Q: The target is an HMA domain-containing protein, with this sequence: MGTKTHYLTINGMTCGCCSGRVNRALAANPEVIETMISFESPQGAVVTTDALSTDDVVAIVASTGFDVSA

The starting minibinder is: SSSSDIEVTAYIDENGAGVIVTVGGKGYEVRTNKDIDDVEDVLDKMPAMQMVDEETLKAIKAKFRKEKEAAKKAAAQ

Predicted structure:
Amino acid sequence: MGTKTHYLTINGMTCGCCSGRVNRALAANPEVIETMISFESPQGAVVTTDALSTDDVVAIVASTGFDVSA
Amino acid sequence: SSSSDIEVTAYIDENGAGVIVTVGGKGYEVRTNKDIDDVEDVLDKMPAMQMVDEETLKAIKAKFRKEKEAAKKAAAQ
């Protein structure tokens, strides 16, 4: 039973619709357990199972159209 | 000051539950794929919440608990 916390910097989120898109993309993946994302701050954290690497998480967030790095 | 502008919105959907908090002009959102009862713990560990003073955090949690009970009642029908 392993979980992993991924700390991310997500740029370009300026409203709740932006963070909602990111949260929806992440929530669609069953390996994603928790998200802690603030649209007024680039700081974010995502908790997943060990099946996802940080690169995998970054790719999911990037697919929504925002600049992201870890 | 006697006023703190704290707004809390709790929600349940098919993929889990979450909360959106606005305090001091800043917005925070956390989500879990589990139960709305787990959302408070996620909020507690959010790094940005460590910068919020303890009295404000207690008020946020109190408001969340009321919103959570309302959401549960609506879902239970």
């Amino acid at each position: 039973m392993g979980t992993k916390t991924h700390y991310l910097t997500i740029n370009g989120m300026t409203c709740g619709c932006c963070s909602g898109r990111v949260n929806r993309a992440l929530a669609a993946n069953p390996e994603v357990i928790e998200t802690m994302i603030s649209f007024e701050s680039p700081q974010g954290a995502v908790v997943t199972t060990d099946a996802l690497s940080t690169d995998d998480v970054v790719a999911i967030v990037a697919s929504t159209g925002f600049d992201v790095s870890a | 000051s006697s006023s703190s502008d704290i707004e809390v919105t709790a929600y349940i959907d098919e993929n889990g539950a979450g909360v959106i908090v606005t305090v001091g002009g800043k917005g925070y959102e956390v989500r879990t794929n589990k139960d709305i009862d787990d959302v408070e713990d996620v909020l507690d560990k959010m790094p940005a919440m460590q910068m919020v003073d303890e009295e404000t955090l207690k008020a946020i949690k109190a408001k969340f608990r009321k919103e959570k009970e309302a959401a549960k009642k609506a879902a239970a029908q």

A: Every structure and binding effect discussed here is computed rather than measured.

Q: How does the binder fare with Y to K at position 28 and A to M at position 48?

A: It ranks far worse. Binder Y28, on strand 3, only grazes target I37 and S38, while A48 in helix 1 has no lasting target contact. The mutant cannot be placed reliably on the target. Such light contacts don't explain the loss, though the aromatic ring may support the binder's own fold.

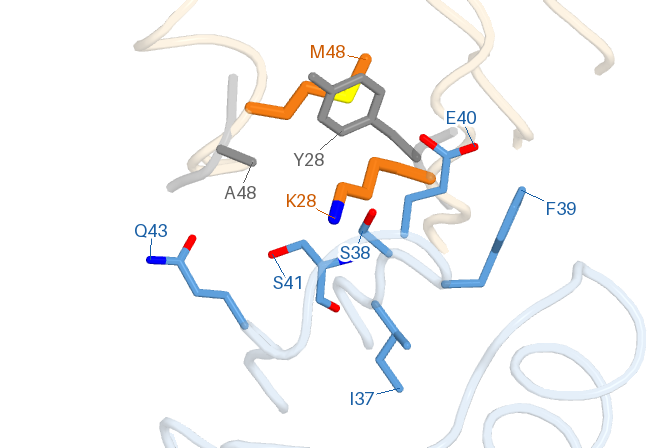
Y to K at position 28 and A to M at 48, overlaid on the earlier pose near target I37, S38 and F39, with old side chains gray, new ones orange and target residues blue. The close-ups each come from a single predicted structure, whose polar contacts are dashed; only those that persist from model to model count as bonds in the text.

Q: What about G to D at position 25, V to K at 30, N to Q at 33 and V to I at 42?

A: Predicted affinity decreases sharply, and the binding mode becomes uncertain. In the starting binder, loop residue G25 brushes target E40, and N33 hydrogen-bonds to the backbone of target V32 and I33. Binder V30 and V42 both rest against target M36. Putting a charge beside that hydrophobic side chain could be costly, but no mutation is tested alone.

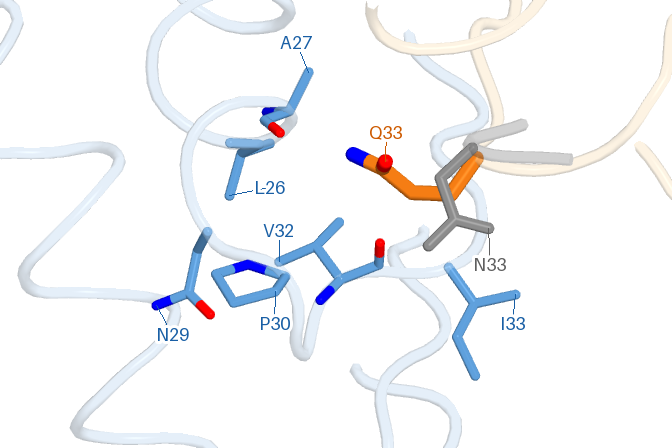
N to Q at position 33, overlaid on the earlier pose near target V32 and I33.

Q: And V to L at position 42 with K to Y at 45?

A: This mutant comes out far behind in the prediction. Both positions are in binder helix 1, where V42 sits against target E34 and M36, and K45 forms a salt bridge with E34 while touching M36. No dependable pose remains. Tyrosine cannot supply the positive charge, and leucine may crowd the site.

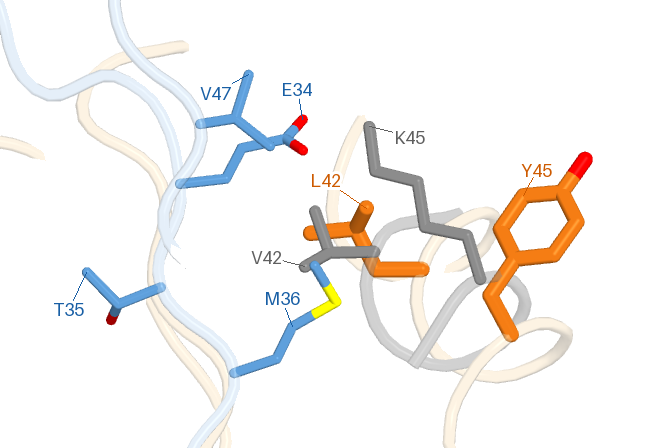
V to L at position 42 and K to Y at 45, beside target E34 and M36.

Q: What happens with E to R at position 29 and P to V at 47?

A: The ranking is about level, so the starting design remains the running best. On strand 3, binder E29 hydrogen-bonds to target S19 and N23. Arginine keeps the S19 bond and the backbone pairing with target I37, and trades N23 for the target's G16 backbone and G20. This site seems to accept either charge. In helix 1, valine loses proline's faint contact with target Y7.

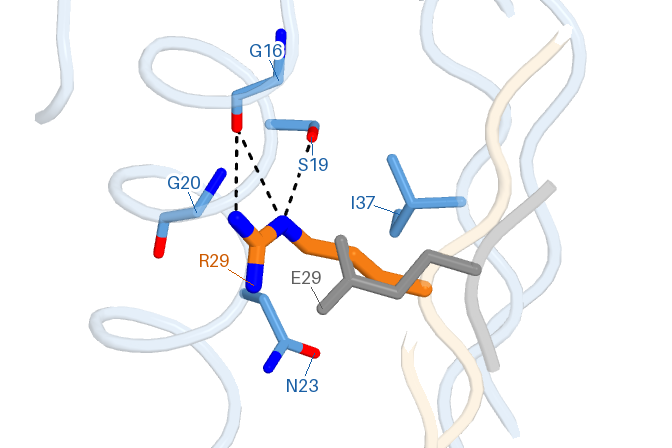
E to R at position 29, with target G16, S19, G20, N23 and I37.

Q: How about E to V at position 7 and R to H at 31?

A: Predicted affinity increases, and this becomes the running best. Binder position 31, on strand 3, keeps its backbone pairing with target T35, and histidine adds contact with target A27. The compact ring may fit against that helix better than a long, flexible arginine. Position 7, on strand 1, is away from the target with either residue, though it could contribute through the fold.

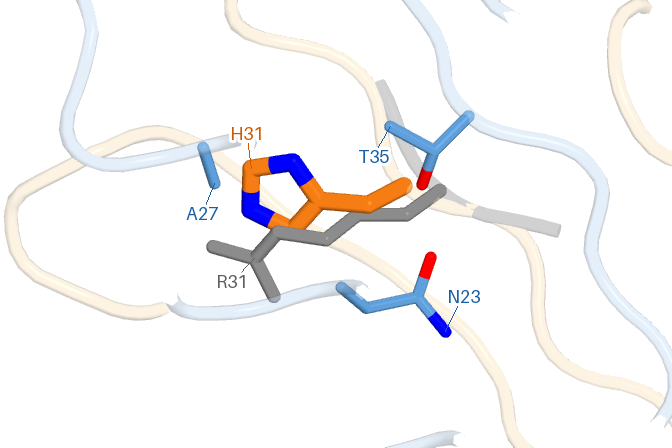
R to H at position 31, with target N23, A27 and T35.

Q: From there, what about V to E at position 7, I to T at 20, H to Y at 31 and K to A at 66?

A: That ranks worse. Binder Y31 still touches target A27 and pairs with T35, even adding a hydrogen bond there. Binder positions 7, 20 and 66 have no stable contact before or after. The contacts don't account for the decline, which may arise within the binder.

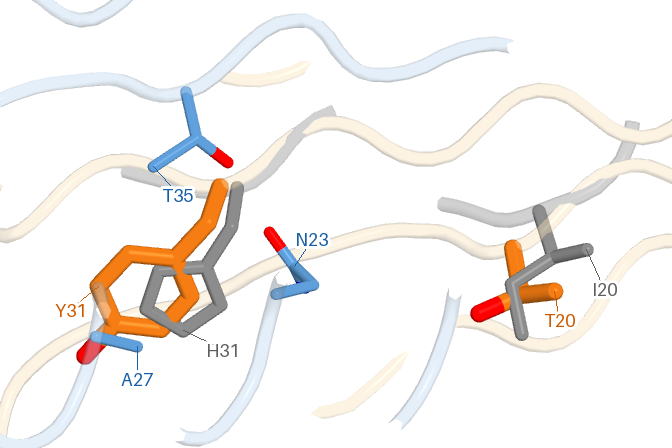
H to Y at position 31 and I to T at 20, in a view including target N23, A27 and T35.

Q: What do G to Y at position 25 and V to H at 30 do?

A: They leave the mutant far behind in the prediction, with no well-defined placement. Binder G25 only skims target E40, whereas V30 lies against target M36. A larger, polar histidine probably suits that methionine poorly, although the tyrosine could also strain the loop.

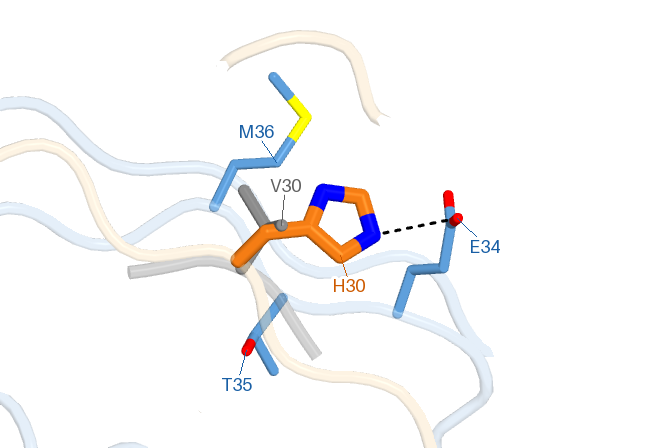
V to H at position 30, beside target E34, T35 and M36.

Q: And H to N at position 31 with K to Q at 45?

A: There is a large decrease in predicted affinity, and the modelled complex is unreliable. The binder gives up both the ring that meets target A27 and the charge that pairs with target E34. Neutral glutamine can hydrogen-bond but cannot form a salt bridge, so the lost charge is a plausible contributor.

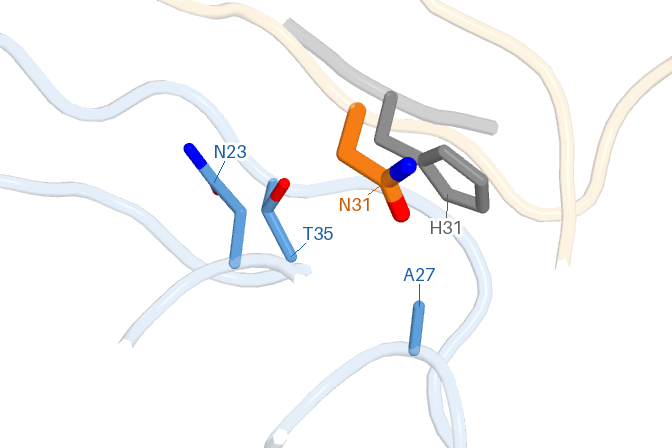
H to N at position 31, overlaid on the earlier pose near target N23, A27 and T35.

Q: How does K to E at position 26 with K to L at 34 turn out?

A: It ranks far worse. Binder K26, on strand 3, lies against target E40, and loop residue K34 just brushes target I33. The mutant's position is too uncertain to read contacts from, but a glutamate facing E40 would be expected to repel it.

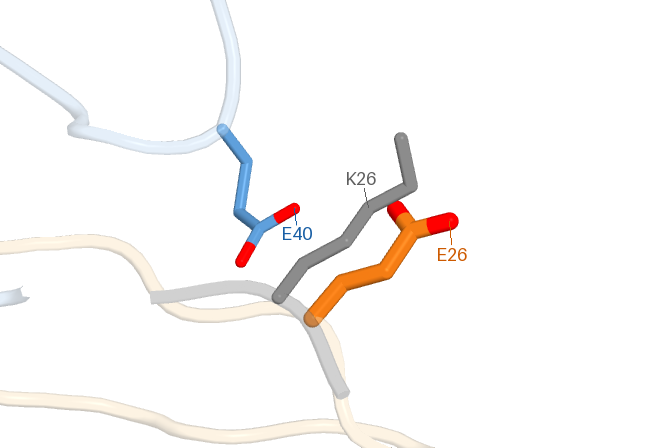
K to E at position 26, beside target E40.

Q: What about G to Q at position 25 and K to R at 26?

A: Predicted affinity is essentially unchanged, and neither mutation is kept. Binder R26 rests on target E40 as the lysine does, preserving a positive charge beside the acid. Binder Q25 only grazes target F39 and E40, so this loop position apparently need not be glycine.

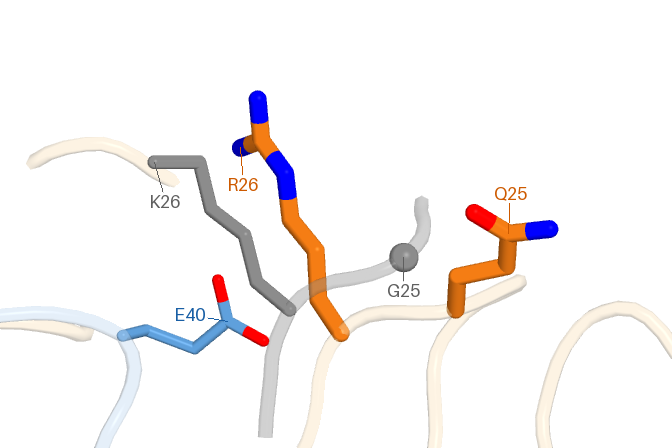
K to R at position 26 and G to Q at 25, near target E40.

Q: And N to K at position 15 with V to T at 30?

A: The pair comes out far behind in the prediction, without a trustworthy pose. Binder N15, in a loop, contacts target A27, and V30 contacts target M36. Threonine has nearly valine's shape but swaps a methyl for a hydroxyl, which may weaken hydrophobic packing. The longer, charged lysine could be responsible too.

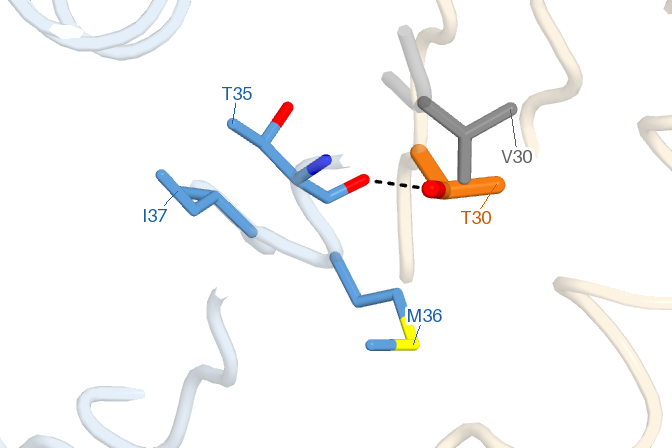
V to T at position 30, with target T35, M36 and I37.

Q: What comes of K to L at position 26, G to R at 27, N to I at 33 and V to L at 42?

A: Predicted affinity decreases steeply, and no clear binding mode emerges. All are interface positions: binder K26 meets target E40, the G27 backbone bonds to target S38, N33 bonds to target V32 and I33, and V42 touches target E34 and M36. Arginine may not fit where glycine approaches so closely, but the effects cannot be separated.

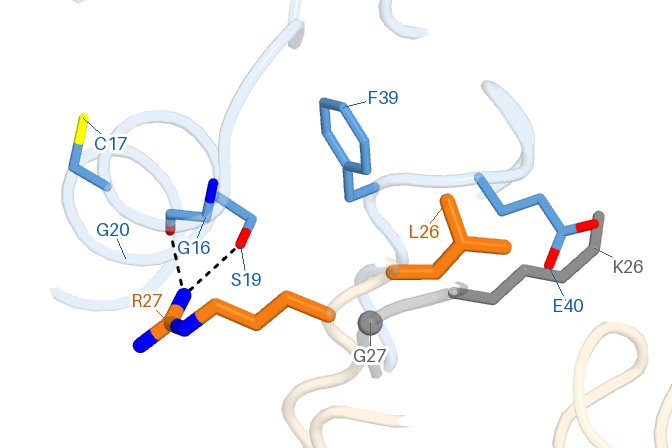
G to R at position 27 and K to L at 26, near target G16, S19, F39 and E40.

Q: How about Y to F at position 28 and E to Q at 29?

A: This mutant ranks better and becomes the running best. In the design it replaces, binder E29 holds the target only through backbone pairing with I37. Glutamine keeps that, hydrogen-bonds to target S19 and the G20 backbone, and packs against S19 and N23. Its amide can donate as well as accept hydrogen bonds, which may suit this polar helix face. Binder F28 touches the target only lightly, yet may share the credit. Nearby, binder G27 switches its backbone bond from target S38 to F39, and H31 shifts from target A27 to N23.

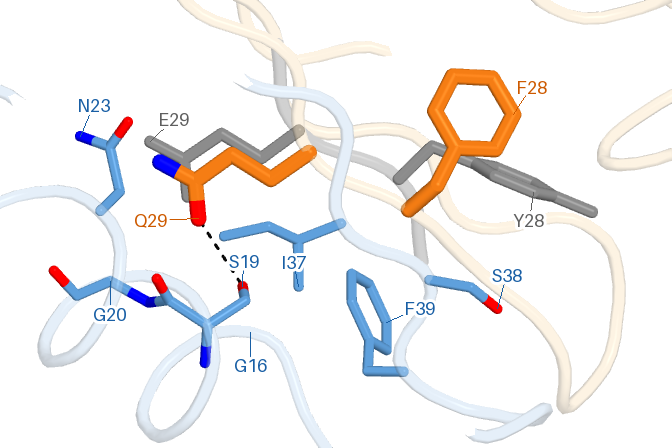
E to Q at position 29 and Y to F at 28, with target S19, G20, N23 and I37 to F39.

Q: What about V to A at position 19, T to S at 22, P to M at 47 and D to P at 53?

A: The mutant comes out ahead in the prediction, and all four mutations are carried forward. None of the new residues holds a steady target contact, and binder position 22 loses a faint one with target F39. Elsewhere, binder M46 gains contact with target S38 and Q50 hydrogen-bonds to target Q43, while binder M49 and M51 leave target M36. Exchanging prolines in helix 1 and the following loop may reseat that segment, though the contacts don't establish a cause.

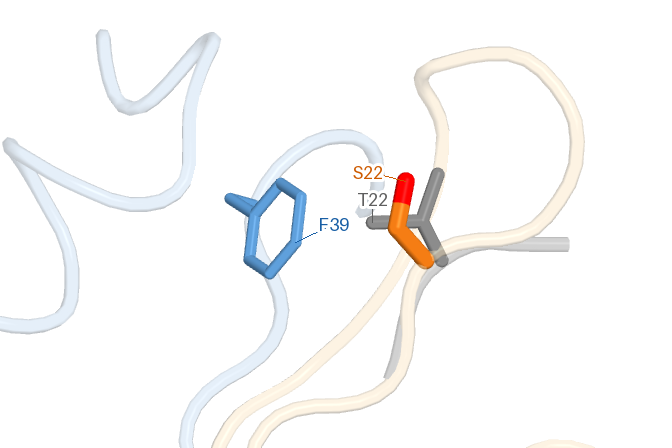
T to S at position 22, near target F39.

Q: And K to R at position 26, F to N at 28, V to L at 30 and N to G at 33?

A: It ranks far worse and has no reliable pose. Arginine at 26 is tolerated in an earlier mutant, which points toward the other mutations. The binder loses its ring near target I37 to F39, its valine against target M36 and its asparagine side chain against target I33. Together, these changes may loosen strand 3.

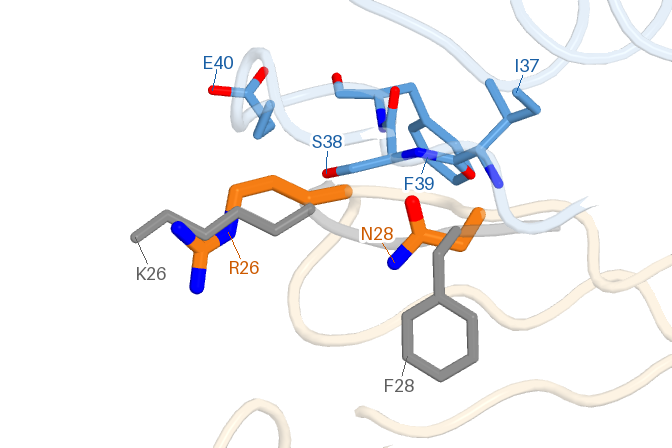
F to N at position 28 and K to R at 26, overlaid on the earlier pose near target I37 to E40.

Q: What happens with K to D at position 26 and V to W at 30?

A: Predicted affinity decreases greatly. Binder D26 hardly reaches target E40, consistent with a shorter side chain of like charge. Despite its size, binder W30 only skims target E34, T35 and M36. Some new contacts appear, including binder F28 with target M36, but binder V42 loses E34 and M36, and the K45 salt bridge breaks. The bulky ring may push helix 1 out of place.

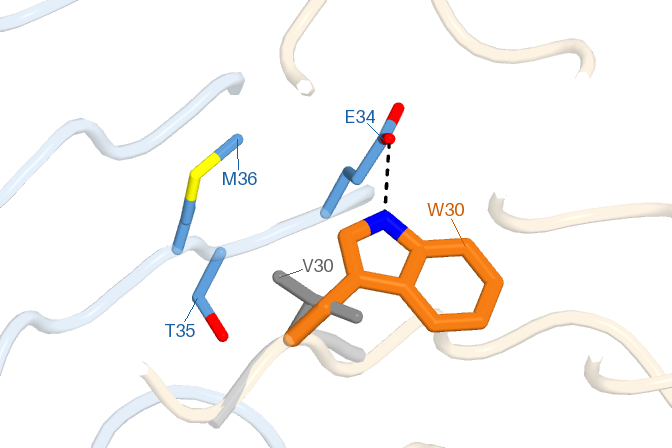
V to W at position 30, beside target E34, T35 and M36.

Q: Which design is best overall?

A: It is the running best, which ranks far better than the start and has a confidently predicted interface. It carries E to V at position 7, V to A at 19, T to S at 22, Y to F at 28, E to Q at 29, R to H at 31, P to M at 47 and D to P at 53.

Its sequence is: SSSSDIVVTAYIDENGAGAIVSVGGKGFQVHTNKDIDDVEDVLDKMMAMQMVPEETLKAIKAKFRKEKEAAKKAAAQ

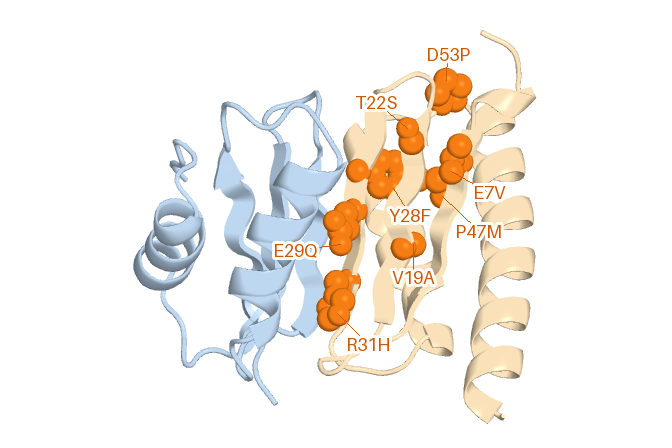
The whole final complex, with the target pale blue, the binder pale orange and side chains that differ from the start as orange spheres.

Q: So what does this target want from a binder?

A: The predictions favor a strand running alongside the target's own, with the backbones of binder G27, Q29, H31 and N33 pairing with target F39, I37, T35 and I33. Toward the target helix, they favor a polar amide at binder position 29 for S19, G20 and N23, and histidine at 31. Target M36 is best met by hydrophobic side chains, here binder V30, V42 and M46. Positive charge is preferred beside the target's acids, with lysine or arginine at binder position 26 for E40 and lysine at 45 for E34. Binder M49 and Q50 extend the interface to target Y7 and Q43.

The predictions disfavor an acid at binder position 26, a nonaromatic residue at 28, loss of the charge at 45, and replacement of V30, N33 or V42, even with similar residues. Since every mutant combines mutations, these preferences are inferred from recurring patterns.